# Designing a minibinder against RecX

A methionine on a helix of the target, regulatory protein RecX from a Gammaproteobacteria bacterium, offers a flexible, oily side chain in a site rich in arginines and glutamates. The starting design, a 93-residue minibinder, meets this site with its third and fourth helices. Every structure and outcome here is a computed prediction, plausible but untested by experiment.

Target sequence: MAKSGEKIRLSAMNFLARREHSYKEVVFKLRKRFEDSDAQIIEEADRLRSEGLQSDYRMASEYIHFRSKRGVGPKKIKAELRVKGVSARLVEQAFSESGVDWELVLETVIKKKTSQDGFALDTLETKHKVMTFLQKRGFEPDQIRNFIRH

Starting binder: MDVEEIFRLMRELLSLDVKDFEEKRRIAEELKEVVSRALSKNSLDPIEREQYEALYSILKILEGERDEELIKPFRTQLSRILKFLKRRAEERR

The two are predicted to dock like this:
């Protein structure tokens, strides 16, 4: 059991070396690699978390940054983090402390959309189309208002 | 505390051959001391503090570790932490 725990720990360290992971992600990946080892998997995941080598907060911070760069809005990112097992409290904390310039992200996404579709934001129809698009990407209505309304 | 001293020591540590165990221990011990001083101050934002705490944990493991297979993933994590902290420092300017 001590030898299998060392292999489980090494495997988890290799996952974490490539990027931050949530606790749920680490356990999931370990279960795929090590059958009949659930007690040891939980023990090693708990140990990594207590050592600070795994952190839901760091994973959330990195994920927010990564998804924002791809033009994904806060509502969708929060939902994705919840699915990945990050608590609602930690999701809100990571967002409040992220430092992401959501106005710049939104501006970039709008410019890309209008350029790709070949229209200007100058009619009710084009403004509504962009608003719908942005809501589907996870932006909140109050964030959109500043760029669509006038 | 000198953020530049931490970066210099991290680069020095990452430049070592994996088998340079005694120099690794020496640098890790020195770096751990500087990081500990940074953690004792109230100047770090929350995500930077998390990164420095992870760095400290890695250094504590690395200073005595001689298993090359275990050293490698920890060195990769150090490299990621260094890149994060350097980007964060540039954003503060």
């Amino acid at each position: 059991m001590a030898k299998s725990g060392e292999k489980i720990r090494l495997s988890a360290m290799n996952f974490l070396a490539r990027r931050e992971h949530s606790y749920k992600e680490v356990v999931f990946k370990l279960r795929k690699r090590f059958e009949d080892s659930d007690a040891q998997i939980i023990e090693e995941a708990d140990r990594l978390r207590s050592e600070g080598l795994q952190s839901d907060y760091r994973m959330a911070s990195e994920y927010i940054h990564f998804r924002s760069k791809r033009g994904v809005g806060p509502k969708k990112i929060k939902a994705e983090l919840r699915v990945k097992g990050v608590s609602a409290r930690l999701v809100e904390q990571a967002f409040s402390e992220s430092g992401v310039d959501w106005e710049l992200v939104l501006e970039t996404v709008i410019k890309k959309k209008t350029s790709q579709d070949g229209f200007a934001l100058d009619t009710l129809e084009t403004k509504h189309k962009v608003m719908t698009f942005l809501q589907k990407r996870g932006f909140e209505p109050d964030q959109i208002r500043n760029f669509i309304r006038h | 505390m000198d953020v530049e001293e931490i970066f210099r020591l991290m680069r020095e540590l990452l430049s070592l051959d994996v088998k340079d165990f005694e120099e690794k221990r020496r640098i890790a011990e020195e770096l751990k001391e500087v990081v500990s001083r940074a953690l004792s101050k109230n100047s770090l934002d929350p995500i930077e503090r998390e990164q420095y705490e992870a760095l400290y944990s890695i250094l504590k493991i690395l200073e005595g570790e001689r298993d090359e297979e275990l050293i490698k993933p920890f060195r990769t994590q150090l490299s990621r932490i260094l890149k994060f902290l350097k980007r964060r420092a540039e954003e503060r300017r």

Each mutant is compared with its parent, the best design so far. Edits always refer to the binder.

## P46N

Problem: What does P46N do in helix 3?

Solution: It brings a large predicted gain and is carried forward. Like the proline, asparagine rests against target Tyr57 and Glu97, but its amide also hydrogen-bonds to Glu97, a likely source of the benefit. Binder Pro73 additionally reaches target Asn14.

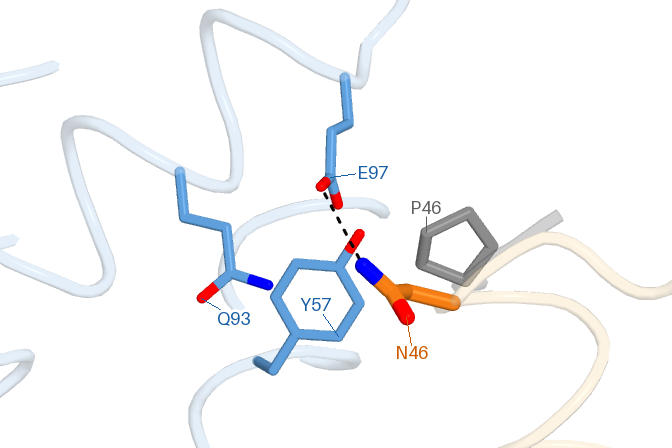
P46N, with the old side chain gray, the new one orange, and target Tyr57, Gln93 and Glu97 blue. Dashes in these pictures mark polar contacts in a single prediction; the text goes by what most predictions agree on, which may be fewer bonds.

## I47V, E50L, E53Y

Problem: How does helix 3 respond to I47V, E50L and E53Y?

Solution: The predicted loss is large. Binder Glu50 gives up its hydrogen bond to target Ser55 and salt bridge to Arg58. The binder docks differently, with Leu50 and Tyr53 on target Met13 and Leu53, perhaps drawn by their hydrophobic surface.

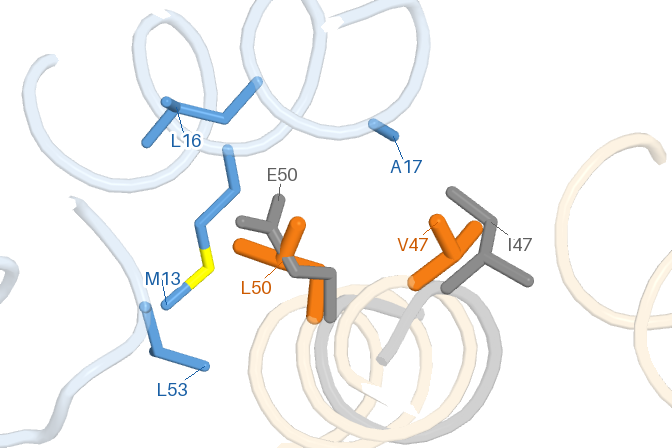
E50L and I47V near target Met13, Leu16, Ala17 and Leu53, with the old binder overlaid on the new pose.

## I47V, E50I

Problem: What about pairing I47V with E50I?

Solution: A large predicted loss follows. In another altered pose, both positions leave target Tyr57 and Arg58, and binder Ile50 settles on target Met13, Leu16 and Ala17.

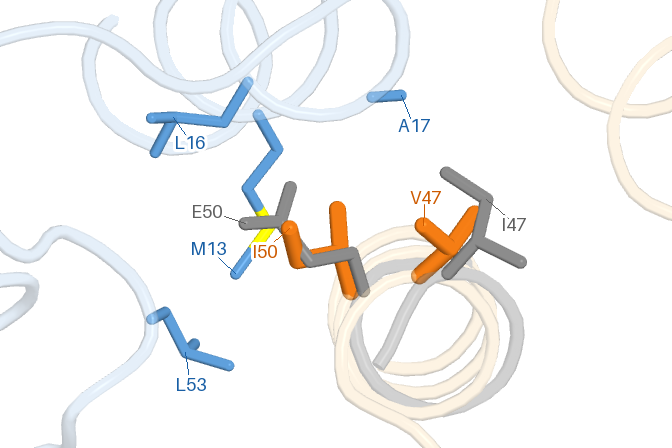
E50I and I47V near target Met13, Leu16, Ala17 and Leu53, with the old binder overlaid on the new pose.

## A54Q, R80Y

Problem: What follows from A54Q in helix 3 and R80Y in helix 4?

Solution: The pair gives a large predicted loss. In the parent, Arg80 hydrogen-bonds to the backbone of target Leu16 and forms salt bridges with Glu20 and Glu62. Tyrosine lacks that charge, but the mutant cannot be placed reliably, and A54Q may contribute.

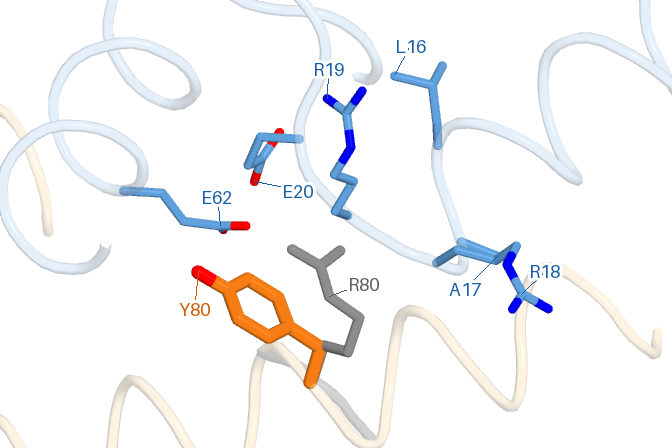
R80Y, overlaid on the parent's pose, beside target Leu16 through Glu20 and Glu62.

## N46Q, A54G

Problem: How do N46Q and A54G fare in helix 3?

Solution: They produce a large predicted loss. The longer amide holds neither target Tyr57 nor Glu97, and binder Ile47 and Glu50 lose packing against target Arg58. Glycine may also loosen the helix.

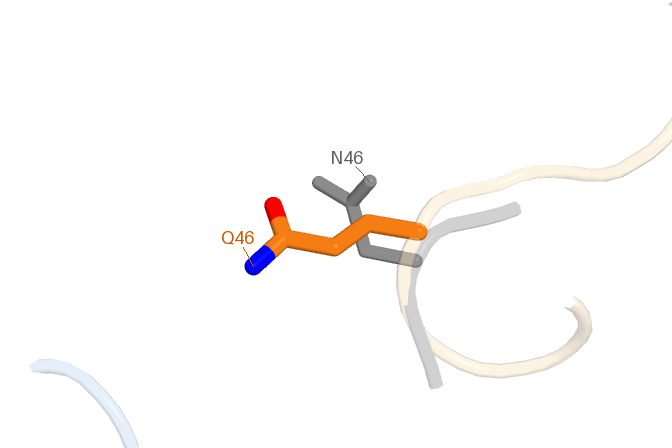
N46Q, with the old binder overlaid on the new pose and no target residue close enough to draw.

## I58L, E69F

Problem: What happens with I58L in helix 3 and E69F in helix 4?

Solution: The result is a predicted loss, which the contacts leave unexplained. Binder position 58 still meets target Leu53, and position 69 still only grazes target Leu10.

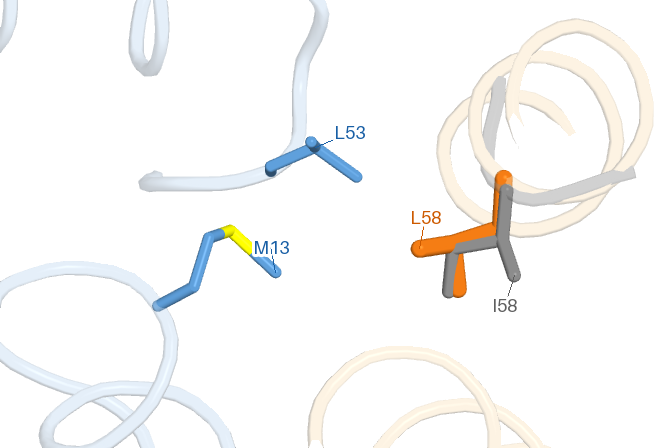
I58L beside target Met13 and Leu53.

## E29Q

Problem: What is the effect of E29Q in helix 2?

Solution: The prediction is essentially unchanged, and the parent stays. Neither side chain makes lasting contact with RecX.

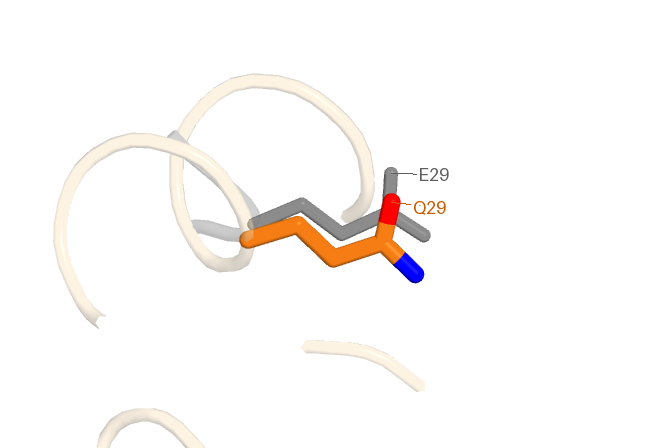
E29Q, with no target residue close enough to draw.

## E50Q, E53S, R80Y

Problem: What if E50Q, E53S and R80Y neutralize charges on helices 3 and 4?

Solution: A large predicted loss results, with no dependable placement of the binder. Removing the salt bridges to target Arg58, Glu20 and Glu62 together is a plausible cause.

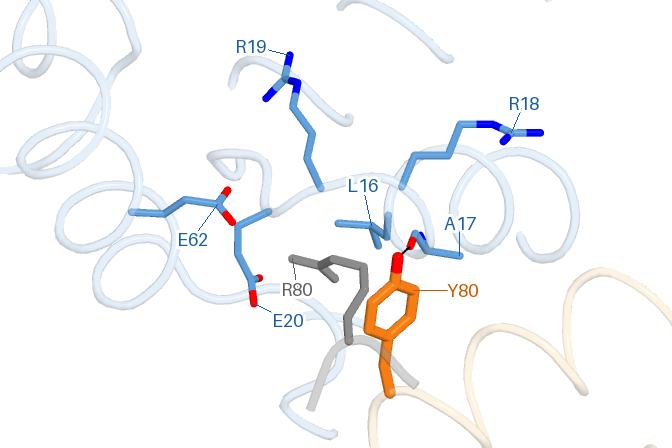
R80Y beside target Leu16 through Glu20 and Glu62.

## I61L, P73R, R80M

Problem: How does I61L in helix 3 combine with P73R and R80M in helix 4?

Solution: Together they cause a large predicted loss. Binder Met80 touches target Arg19 and Glu20 without arginine's polar bonds. The pose shifts, and binder Asn46 leaves target Tyr57 and Glu97. New hydrogen bonds to target Asn14 and Arg58 apparently cannot compensate.

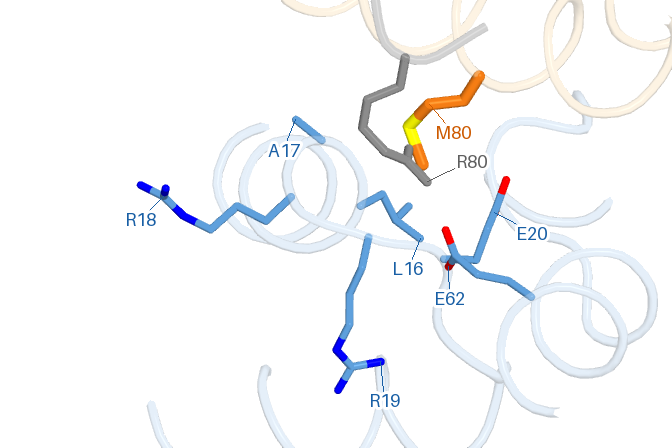
R80M beside target Leu16 through Glu20 and Glu62.

## Q51E, Q77V

Problem: What comes of Q51E in helix 3 with Q77V in helix 4?

Solution: This mutant shows a predicted loss. Glu51 adds a salt bridge to target Arg58, and Val77 nestles against target Leu16, Ala17 and Leu53. However, binder positions 46, 47 and 50 each lose some packing, which may outweigh those additions.

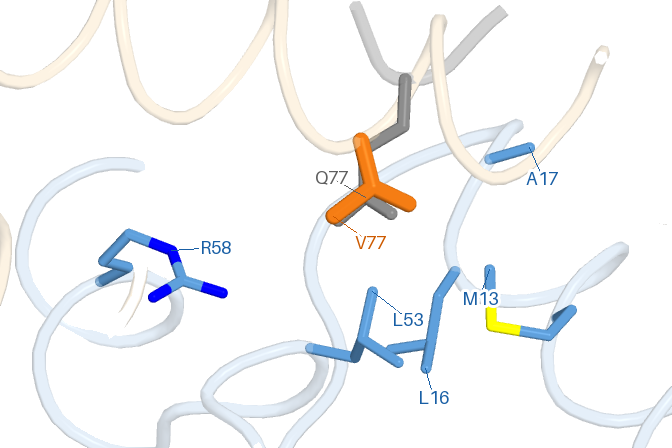
Q77V among target Met13, Leu16, Ala17, Leu53 and Arg58.

## R80K

Problem: What does R80K do alone?

Solution: It causes a large predicted loss. Lysine keeps the salt bridge to target Glu20 but loses the one to Glu62, the Leu16 backbone bond and the packing against Arg18 and Arg19. Charge alone seems insufficient: arginine's flat guanidinium group can engage several partners at once.

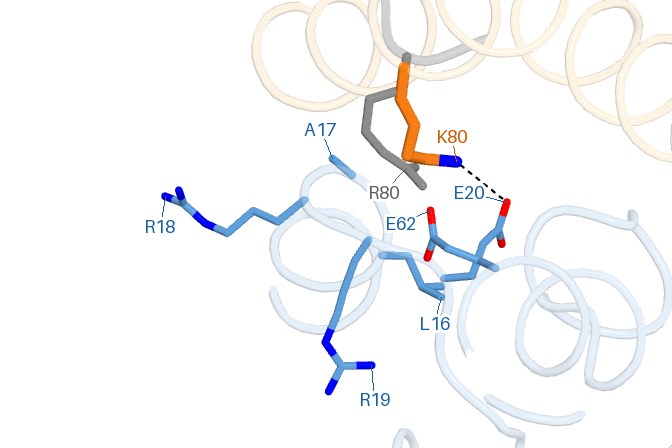
R80K beside target Leu16 through Glu20 and Glu62.

## E69L, R80I

Problem: How does helix 4 take E69L and R80I?

Solution: The predicted loss is large, and the docking becomes uncertain. Binder Glu69 only brushes target Leu10 in the parent, so losing the arginine's polar network is the likelier cause.

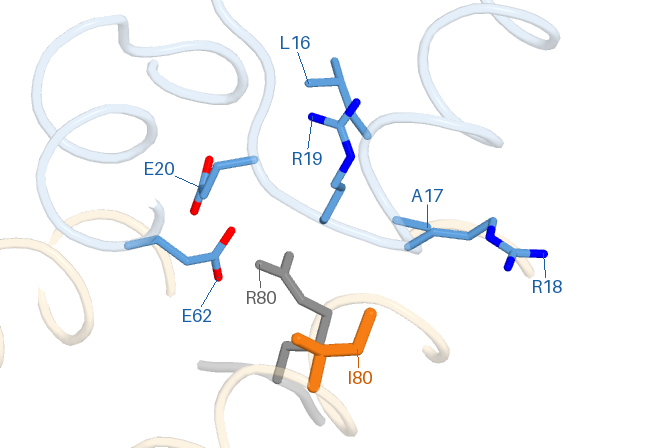
R80I beside target Leu16 through Glu20 and Glu62.

## L14I, F74L, Q77M

Problem: What results from L14I in helix 1 with F74L and Q77M in helix 4?

Solution: The prediction is about level, so the parent remains. Position 14 makes no lasting contact, Leu74 keeps target Met13, and Met77 lies against target Met13, Leu16 and Ala17. Lost helix 3 contacts with target Tyr57, Arg58 and Ser61 may offset the added packing.

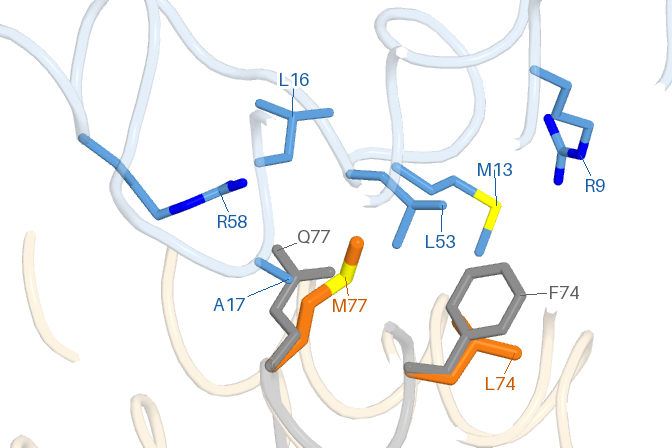
Q77M and F74L among target Arg9, Met13, Leu16, Ala17, Leu53 and Arg58.

## Q51E, E69G

Problem: What if Q51E accompanies E69G?

Solution: The outcome is a large predicted loss. Binder Glu51 still touches target Arg58 but sits near Glu20, suggesting charge repulsion. Glycine may also weaken helix 4, where Pro73 loses target Asn14.

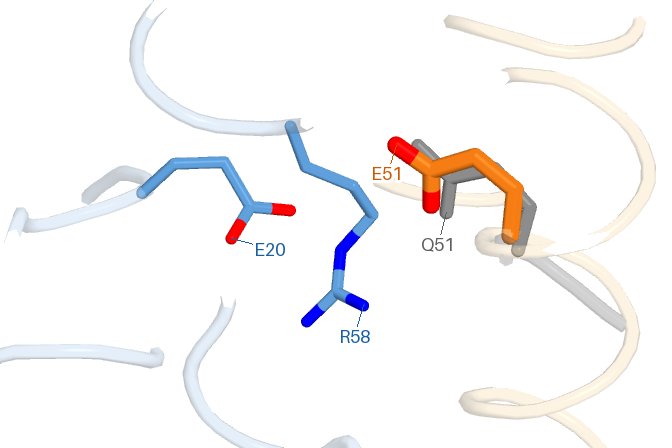
Q51E with target Glu20 and Arg58.

## I47F, E50Q, P73A

Problem: How do I47F and E50Q in helix 3 fare with P73A in helix 4?

Solution: They yield a predicted gain, and all three enter the parent. Phe47 trades isoleucine's partners for target Glu62, His65 and Phe66, where aromatic packing may help. Gln50 stays against target Tyr57 and Arg58 without a salt bridge, while Ala73 keeps target Met13 and may suit a helix better than proline. Binder Asn46 switches its hydrogen bond from target Glu97 to Tyr57. No single edit can take the credit.

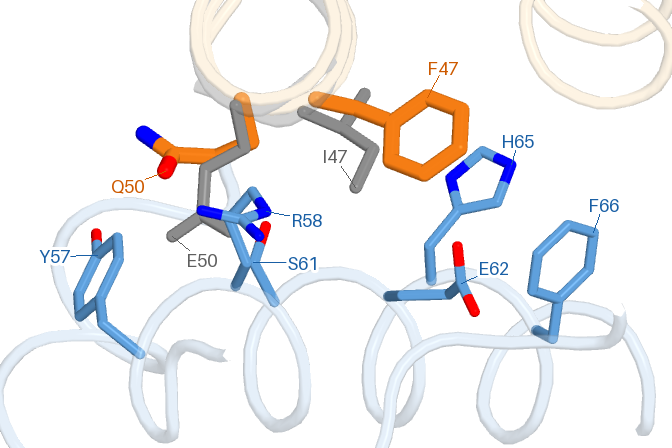
I47F and E50Q near target Tyr57, Arg58, Glu62, His65 and Phe66, with the old binder overlaid on the new pose.

## L70H, F84N

Problem: What do L70H and F84N do in helix 4?

Solution: A predicted gain makes this mutant the parent. His70 retains target Leu10 and Met13, whereas Asn84 only skims target Phe66, on which the phenylalanine rests in the previous design. Binder Gln51 gains a hydrogen bond to target Glu62, so the benefit may be indirect.

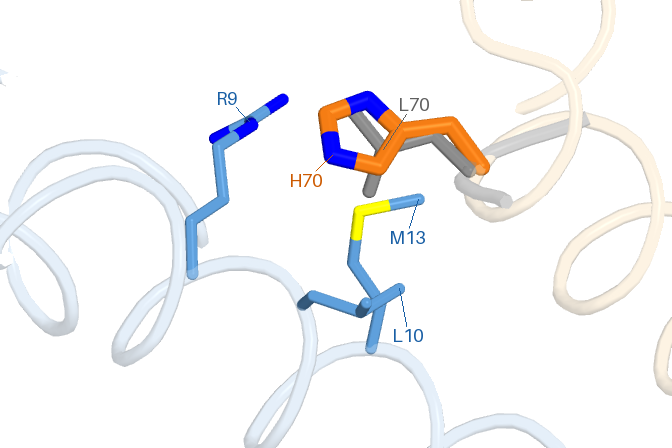
L70H beside target Arg9, Leu10 and Met13.

## N46H, Q77Y, E91R

Problem: What happens with N46H in helix 3 plus Q77Y and E91R in helix 4?

Solution: There is a predicted loss. His46 hydrogen-bonds to target Ser61 and the Glu97 backbone, and Tyr77 to target Glu20. But E91R replaces a salt bridge to target Lys69 with neighbouring positive charges, and binder Gln51 loses its bond to target Glu62, together probably tipping the balance.

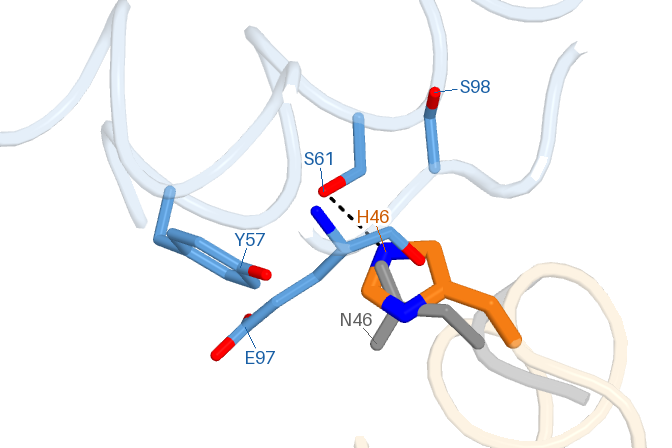
N46H among target Tyr57, Ser61, Glu97 and Ser98.

## What RecX wants from a binder

The best design carries P46N, I47F, E50Q, L70H, P73A and F84N, a large predicted gain over the start with a confidently modelled interface.

Final binder: MDVEEIFRLMRELLSLDVKDFEEKRRIAEELKEVVSRALSKNSLDNFERQQYEALYSILKILEGERDEEHIKAFRTQLSRILKNLKRRAEERR

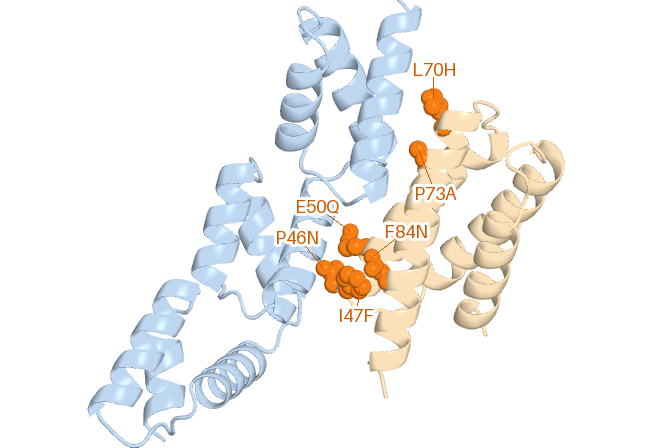
The final complex, with the target pale blue, the binder pale orange and the changed side chains as orange spheres.

The predictions favor arginine at binder position 80, where it bonds to the backbone of target Leu16, Ala17 and Arg18 and pairs with Glu62. Every mutant replacing it fares much worse, even with lysine. They also favor asparagine at 46, a short amide that ends up hydrogen-bonded to target Tyr57 and Ser61.

Less directly, they support an aromatic ring at 47 against target His65 and Phe66, glutamine or glutamate at 50 beside Arg58, glutamine at 51 for Glu62, and an acid at 91 facing Lys69. Binder positions 70, 73 and 74 supply packing around target Met13.

They disfavor combinations with hydrophobic residues at 50, glutamate at 51, arginine at 91 or glycine in the contacting helices. Extra local contacts appear to bring little when helix 3 loses its hold around target Tyr57 and Arg58.